# Nanobody substitutions against serine O-acetyltransferase

The target, serine O-acetyltransferase from Alteripontixanthobacter maritimus: MRLRSQLKSFDRIVWNWRDAAMRPRASNILSRAKRIIARRTWRHVQSFKGVFIPLSVQIETVPVFPHGLDGIFISGDAQIGKDCVIFHQVTIGKNTLPDSPTFGSPILGDSVYIGAGAKIIGRITIGNNVRIGANAVVTIDVPDNTTVVGLNEIKPQNRARDNRFVARGEDGWYAFDSSGKTRLPEVRQEMLDQASRR

The starting nanobody, a 115-residue binder: QVQLQESGGGLVQAGGSLRLSCAVSGIPVITASMYWYRQAPGKQRELVAIISRDVITQYADSAKGRFTISRDNTKNTVYLQMDNLKPEDTAVYYCNALKLRDYYWGQGTQVTVSS

The two are predicted to dock like this:
Amino acid sequence: MRLRSQLKSFDRIVWNWRDAAMRPRASNILSRAKRIIARRTWRHVQSFKGVFIPLSVQIETVPVFPHGLDGIFISGDAQIGKDCVIFHQVTIGKNTLPDSPTFGSPILGDSVYIGAGAKIIGRITIGNNVRIGANAVVTIDVPDNTTVVGLNEIKPQNRARDNRFVARGEDGWYAFDSSGKTRLPEVRQEMLDQASRR
Amino acid sequence: QVQLQESGGGLVQAGGSLRLSCAVSGIPVITASMYWYRQAPGKQRELVAIISRDVITQYADSAKGRFTISRDNTKNTVYLQMDNLKPEDTAVYYCNALKLRDYYWGQGTQVTVSS
Repeated sequence: MRLRSQLKSFDRIVWNWRDAAMRPRASNILSRAKRIIARRTWRHVQSFKGVFIPLSVQIETVPVFPHGLDGIFISGDAQIGKDCVIFHQVTIGKNTLPDSPTFGSPILGDSVYIGAGAKIIGRITIGNNVRIGANAVVTIDVPDNTTVVGLNEIKPQNRARDNRFVARGEDGWYAFDSSGKTRLPEVRQEMLDQASRR
Repeated sequence: QVQLQESGGGLVQAGGSLRLSCAVSGIPVITASMYWYRQAPGKQRELVAIISRDVITQYADSAKGRFTISRDNTKNTVYLQMDNLKPEDTAVYYCNALKLRDYYWGQGTQVTVSS
């Protein structure tokens, strides 16, 4: 399956409306009308899907959403780098308490892998190549190349890391990112086949 | 502009104590998350202790119960109190600051624990 195939067909259609809504203003009337319609459709569909991803969110490349957009909530002031993986029911939320040291919205680096249900809250930095465990609560800065589990529990990564989402396709295992899908080396194919049979 | 200067390293016998200091200039220390790392000869640099901007602390398993990170906002300085030192604690200790997306490193201070 391809990068867009990791989105359900409906979720891919929804994201295409966001892409249309984000296009630069054009001079001709037809293009302007299409953009206005796309912006209204994006807002409307979010209400029906229980999704909140405002147009103001700075997203450098579209994340891989392995289980679609369901339950994802992203603050409009948040920033998301390249090649992130975001599972369902993830919150990337603003701390709205002005006297808090972390007042504001999160800044995510590149290649961040975010497990289902994680809550990333406040003006904090999530470094590059970070892994965030399922249902983790993150309210402090997380340095590059670490893993966060539980409540702000930061652990180092001792091995080379590949935070891309991996799934089995028709003829083997593939990794997915903004450039598409890449078939994994035969060494990894055998390891993944073995692990999946356990 | 932003500078981190470690001090307080030295030679100590096993079971002893040292207090490392990291003087921060160029930014208020409260605006950054502060870290202590160490690197033993032939080993990769490893995270030892964390103090967040809102004073949440965490420690590597090897340091828990023996090391304490703290921050003095008035002196703009971060400390690492190291108690019950072991020979395996021998390393160069580095202070590190993360402010938004920028990392700042000190030059390191040598800690040597003799058996």

The site on the target is mostly loops, including P101, R123–T125 and I140–D144, beside a strand carrying E153 and I154. Numbering is sequential along each chain and follows no antibody scheme. All structures and outcomes are computed predictions, not measurements. The starting nanobody is the first running best.

## CDR2 and its neighbours around target D141

Q: Binder S33, in CDR1, hydrogen-bonds to and packs against target D141, while D54, in CDR2, rests on target P101. What does S33R/D54Q do?

A: The candidate ranks far lower, with no reliable pose. Arginine might seem a natural partner for aspartate, but it may be too long for a place that serine already fills. D54Q could also be responsible.

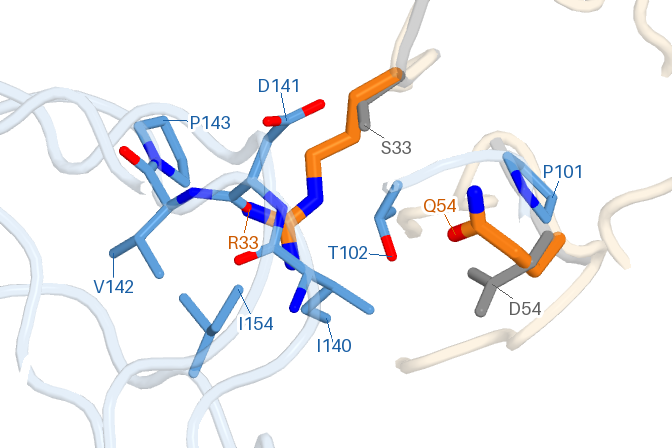
S33R/D54Q laid onto the earlier pose near target P101 and D141, with old side chains gray, new ones orange and target residues blue. Here and below, any dashes link polar atoms that lie close in one sampled model; the text counts only contacts that most of the models share.

Q: Binder R53, in CDR2, forms a salt bridge with target D141 and hydrogen-bonds to the backbone of target P101 and R123. L100, in CDR3, bonds through its backbone to target T125. How does R53T/L100I fare?

A: Predicted affinity decreases sharply, and the placement becomes uncertain. Threonine lacks arginine's charge and reach, which is the likelier explanation, though L100I is not tested separately.

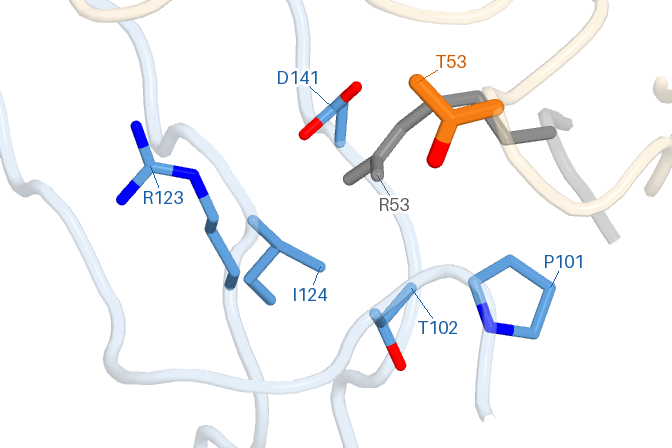
R53T near target P101, R123 and D141.

Q: Binder Q58, in CDR2, hydrogen-bonds to the backbone of target N152 and I154 and packs against E153. L98, in CDR3, only grazes target D141–P143. What follows from Q58E/L98D?

A: The pair is predicted to be strongly deleterious, leaving no dependable pose. Both substitutions put negative charge near acidic target residues, and glutamate cannot donate hydrogen bonds as glutamine does. Either could matter.

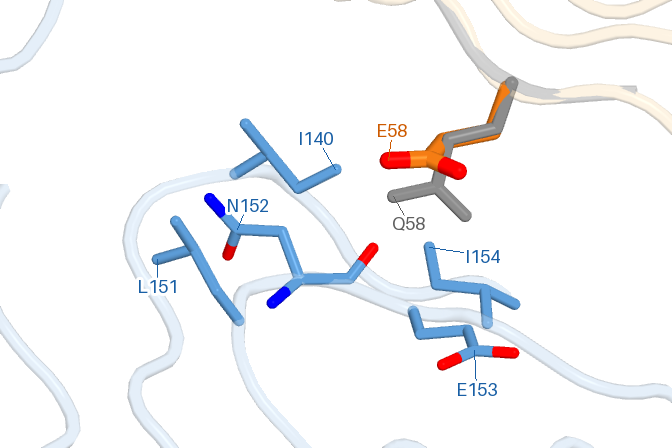
Q58E laid onto the earlier pose beside target N152, E153 and I154.

Q: R53L/L98P changes the binder arginine that links target P101, R123 and D141, and the leucine skimming target D141–P143. What is the result?

A: The modelled interaction gets much weaker, and no clear pose emerges. Leucine cannot make arginine's polar side-chain bonds, while proline may distort CDR3.

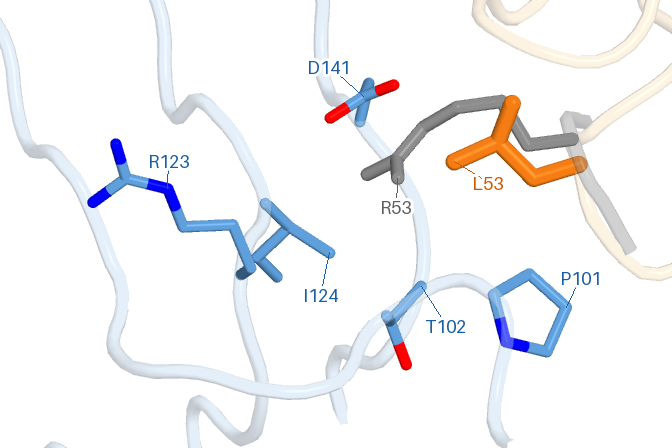
R53L laid onto the earlier pose near target P101, R123 and D141.

Q: Binder S52, in CDR2, packs against target I140. What happens with S52L?

A: This substitution alone is predicted to weaken binding greatly, and the pose is no longer trustworthy. Leucine suits isoleucine chemically, so size is the probable problem: there may be room only for a small side chain.

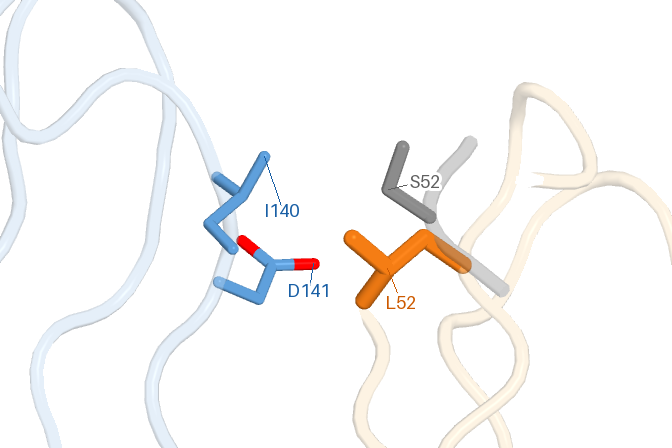
S52L beside target I140 and D141.

Q: R53H/D54K replaces the binder's salt-bridge partner for target D141 and its neighbour on target P101. Where does it rank?

A: It ranks lower. H53 hydrogen-bonds to target D141 and packs on T102, but the salt bridge and arginine's backbone bonds are gone. K54 bonds to the backbone of target T139 and touches I140. These new contacts apparently fail to compensate.

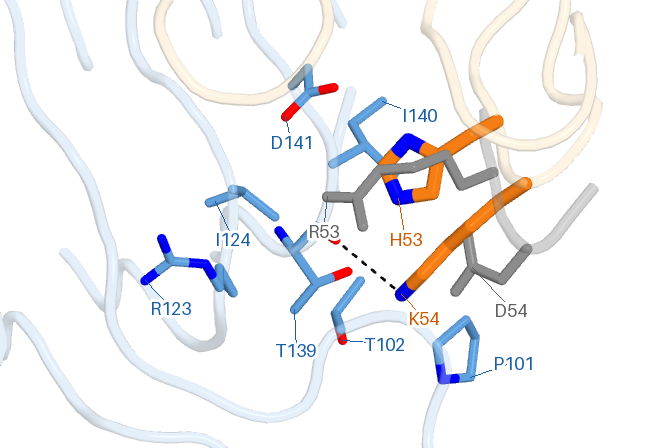
R53H/D54K among target P101, T102, T139, I140 and D141.

## CDR3 and the rim of the site

Q: Binder Y103, in CDR3, packs against target D144 and hydrogen-bonds to both its side chain and backbone. What is the effect of Y103T?

A: It is predicted to be neutral, and Y103 stays. Threonine makes no lasting target contact, suggesting that the tyrosine's bonds contribute little overall, perhaps because water competes for them.

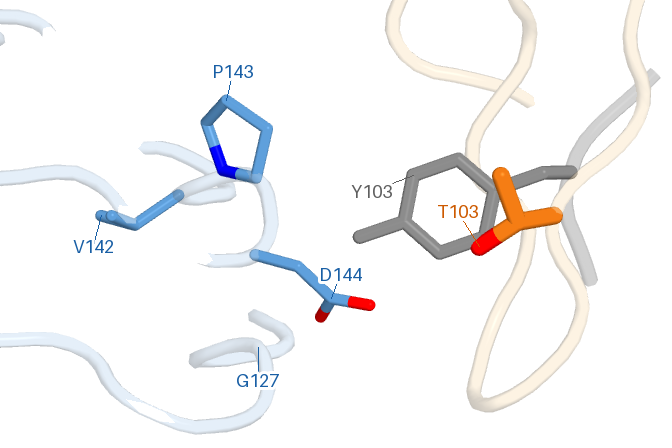
Y103T near target P143 and D144.

Q: Binder L98 brushes target D141–P143, and the backbone of L100 bonds to target T125. How does L98S/L100R compare?

A: Predicted affinity decreases, and the pose is uncertain. The new arginine could be repelled by target R123, or serine could remove useful hydrophobic bulk.

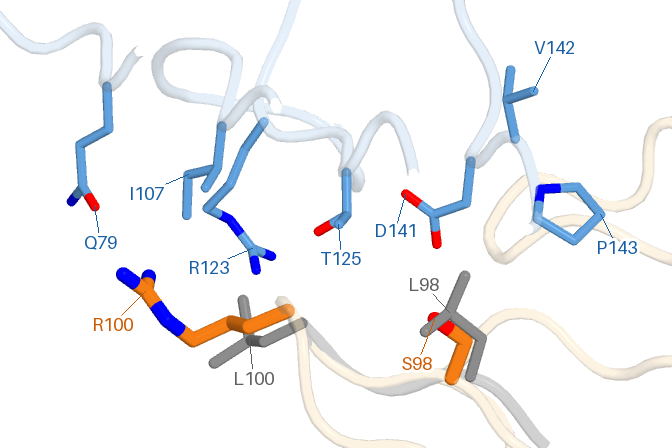
L98S/L100R near target R123, T125 and D141.

Q: Q58V/Y103D alters the binder's contacts with target N152–I154 and D144. What does the model make of it?

A: It ranks far lower, without a convincing pose. Valine cannot form side-chain hydrogen bonds to the target strand. Since threonine is tolerated at binder position 103, any harm there probably comes from placing aspartate near target D144.

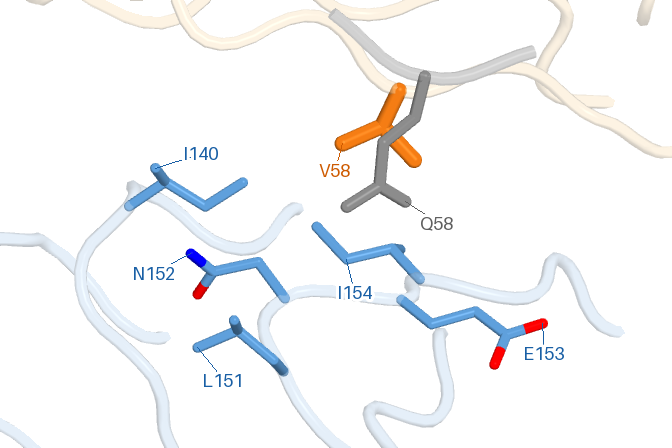
Q58V beside target N152, E153 and I154.

Q: Binder I30, in CDR1, has no persistent target contact. What does I30N do?

A: The ranking is essentially unchanged, so I30 remains. Asparagine makes no stable contact either, as expected for a position outside the interface.

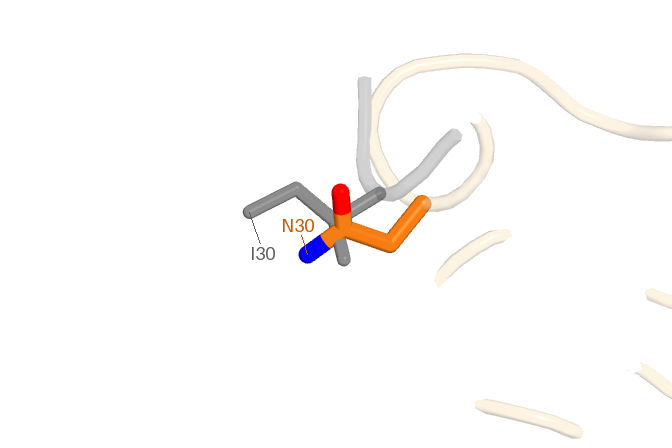
I30N, with no target residue close enough to be drawn.

Q: In CDR3, binder L100 bonds through its backbone to target T125, and R101 packs on target I107. What comes of L100E/R101K?

A: The modelled interaction gets stronger, and this candidate becomes the running best. E100 keeps the backbone bond, packs on target I107 and adds a salt bridge with target R123, while K101 only brushes target T125. The new charge pair is the likely source of the gain, although both substitutions arrive together.

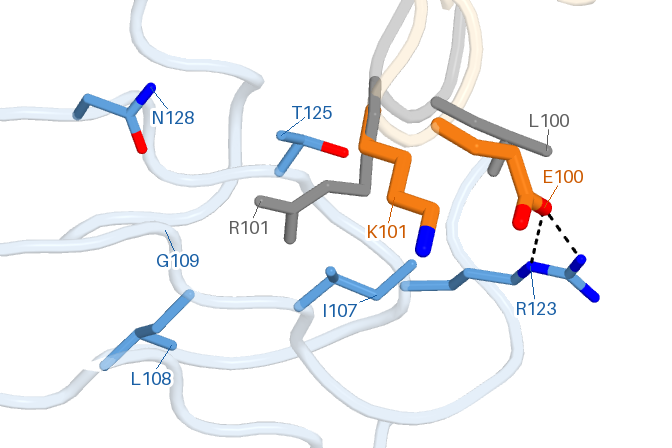
L100E/R101K near target I107, R123 and T125.

## The target strand at I154 and the adjoining loop

Q: Binder Q58 bonds to the backbone of target N152 and I154, and E100 now pairs with target R123. How does Q58V/E100L fare?

A: It is predicted to weaken binding. V58 packs on target I154 without hydrogen bonds, and L100 retains only the backbone bond to target T125. Binder I50 and L98 gain packing on target P143 and D141 respectively, which seems not to offset the lost polar contacts.

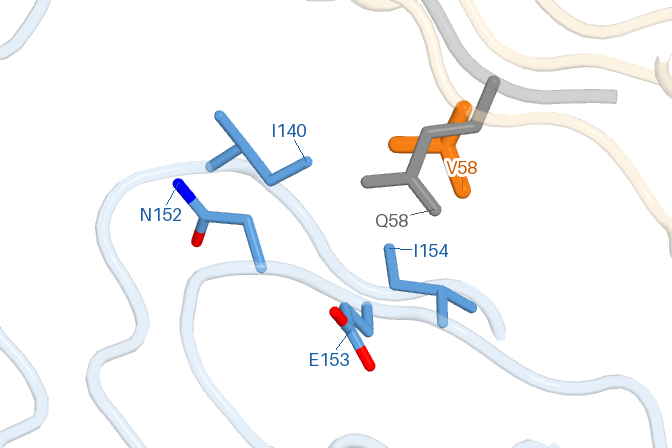
Q58V beside target I140, N152 and I154.

Q: In CDR2, binder V55 has no regular target contact, while Q58 lies along target N152–I154. What about V55L/Q58N?

A: Predicted affinity increases, and both substitutions join the running best. N58 still bonds to the backbone of target N152 and now packs on I154, while binder L98 gains packing on target D141. L55 makes no steady contact, so the shorter amide's fit is the more plausible cause, though an indirect effect of L55 remains possible.

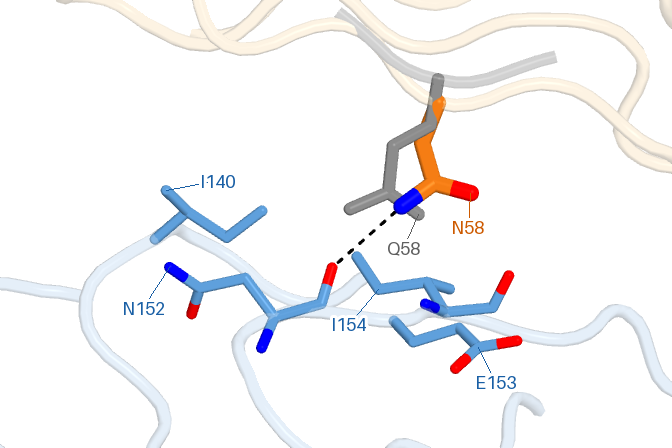
Q58N beside target N152, E153 and I154.

Q: Binder Y35, at the end of CDR1, packs on target P143. What is predicted for Y35V?

A: It is predicted to be beneficial and is carried forward. V35 has no steady target contact, but binder framework residue L47 now packs on target P143, I56 on target N152, and N58 on target E153. Binder L98 loses its packing on target T125. Removing the large ring may let the surrounding surfaces settle closer.

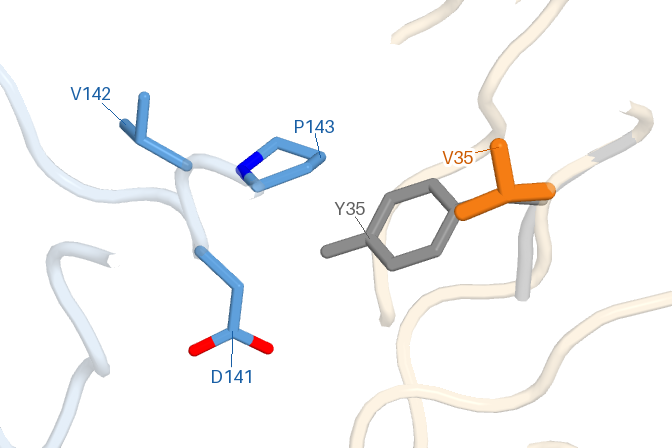
Y35V near target D141, V142 and P143.

Q: Binder S33 hydrogen-bonds to target D141, and S52 packs on target I140. How does S33K/S52H rank?

A: It ranks far lower and has no reliable pose, so both serines stay. Crowding would fit the results with S52L and S33R/D54Q, though neither substitution is isolated here.

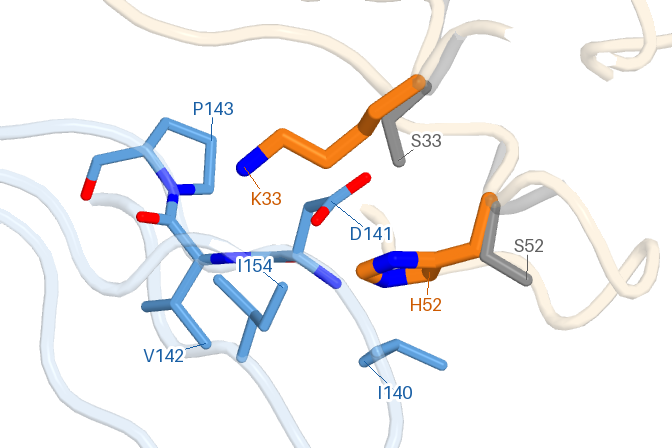
S33K/S52H laid onto the earlier pose beside target I140 and D141.

## The whole interface

The overall best carries Y35V/V55L/Q58N/L100E/R101K. It ranks far higher than the start, and its predicted interface is moderately confident.

Its sequence: QVQLQESGGGLVQAGGSLRLSCAVSGIPVITASMVWYRQAPGKQRELVAIISRDLITNYADSAKGRFTISRDNTKNTVYLQMDNLKPEDTAVYYCNALKEKDYYWGQGTQVTVSS

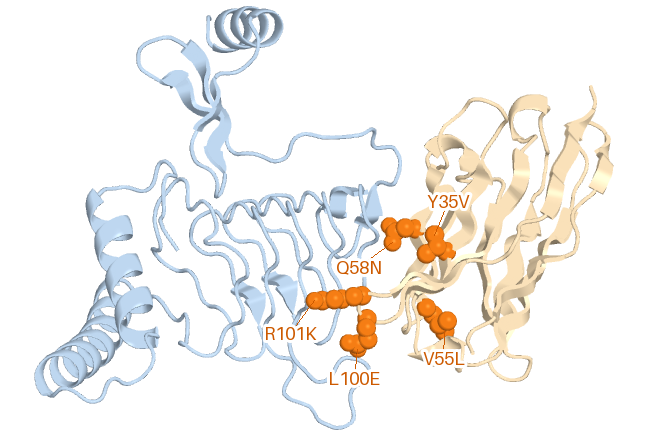
The final complex, with the target pale blue, the binder pale orange and side chains that differ from the start as orange spheres.

Around target I140 and D141, the predictions favor small serines at binder positions 33 and 52, with R53 pairing with D141 and reaching the backbone of target P101 and R123. Every candidate replacing one of these ranks lower, although only position 52 is tested alone.

On one flank they favor acidic binder E100 opposite target R123, with K101 against target I107. On the other, they favor a short amide, N58, bonding to the backbone of target N152 and I154. Hydrophobic binder L47, I50, I56 and L98 supply packing, and valine is preferred to tyrosine at position 35. Binder positions 30 and 103 each tolerate the uncharged polar replacement tried alone.

The predictions argue against bulk at binder position 52. With less certainty, they also disfavor long side chains at 33, valine at 58, arginine at 100, and acids at 58, 98 or 103, where the nearby target residues are already acidic.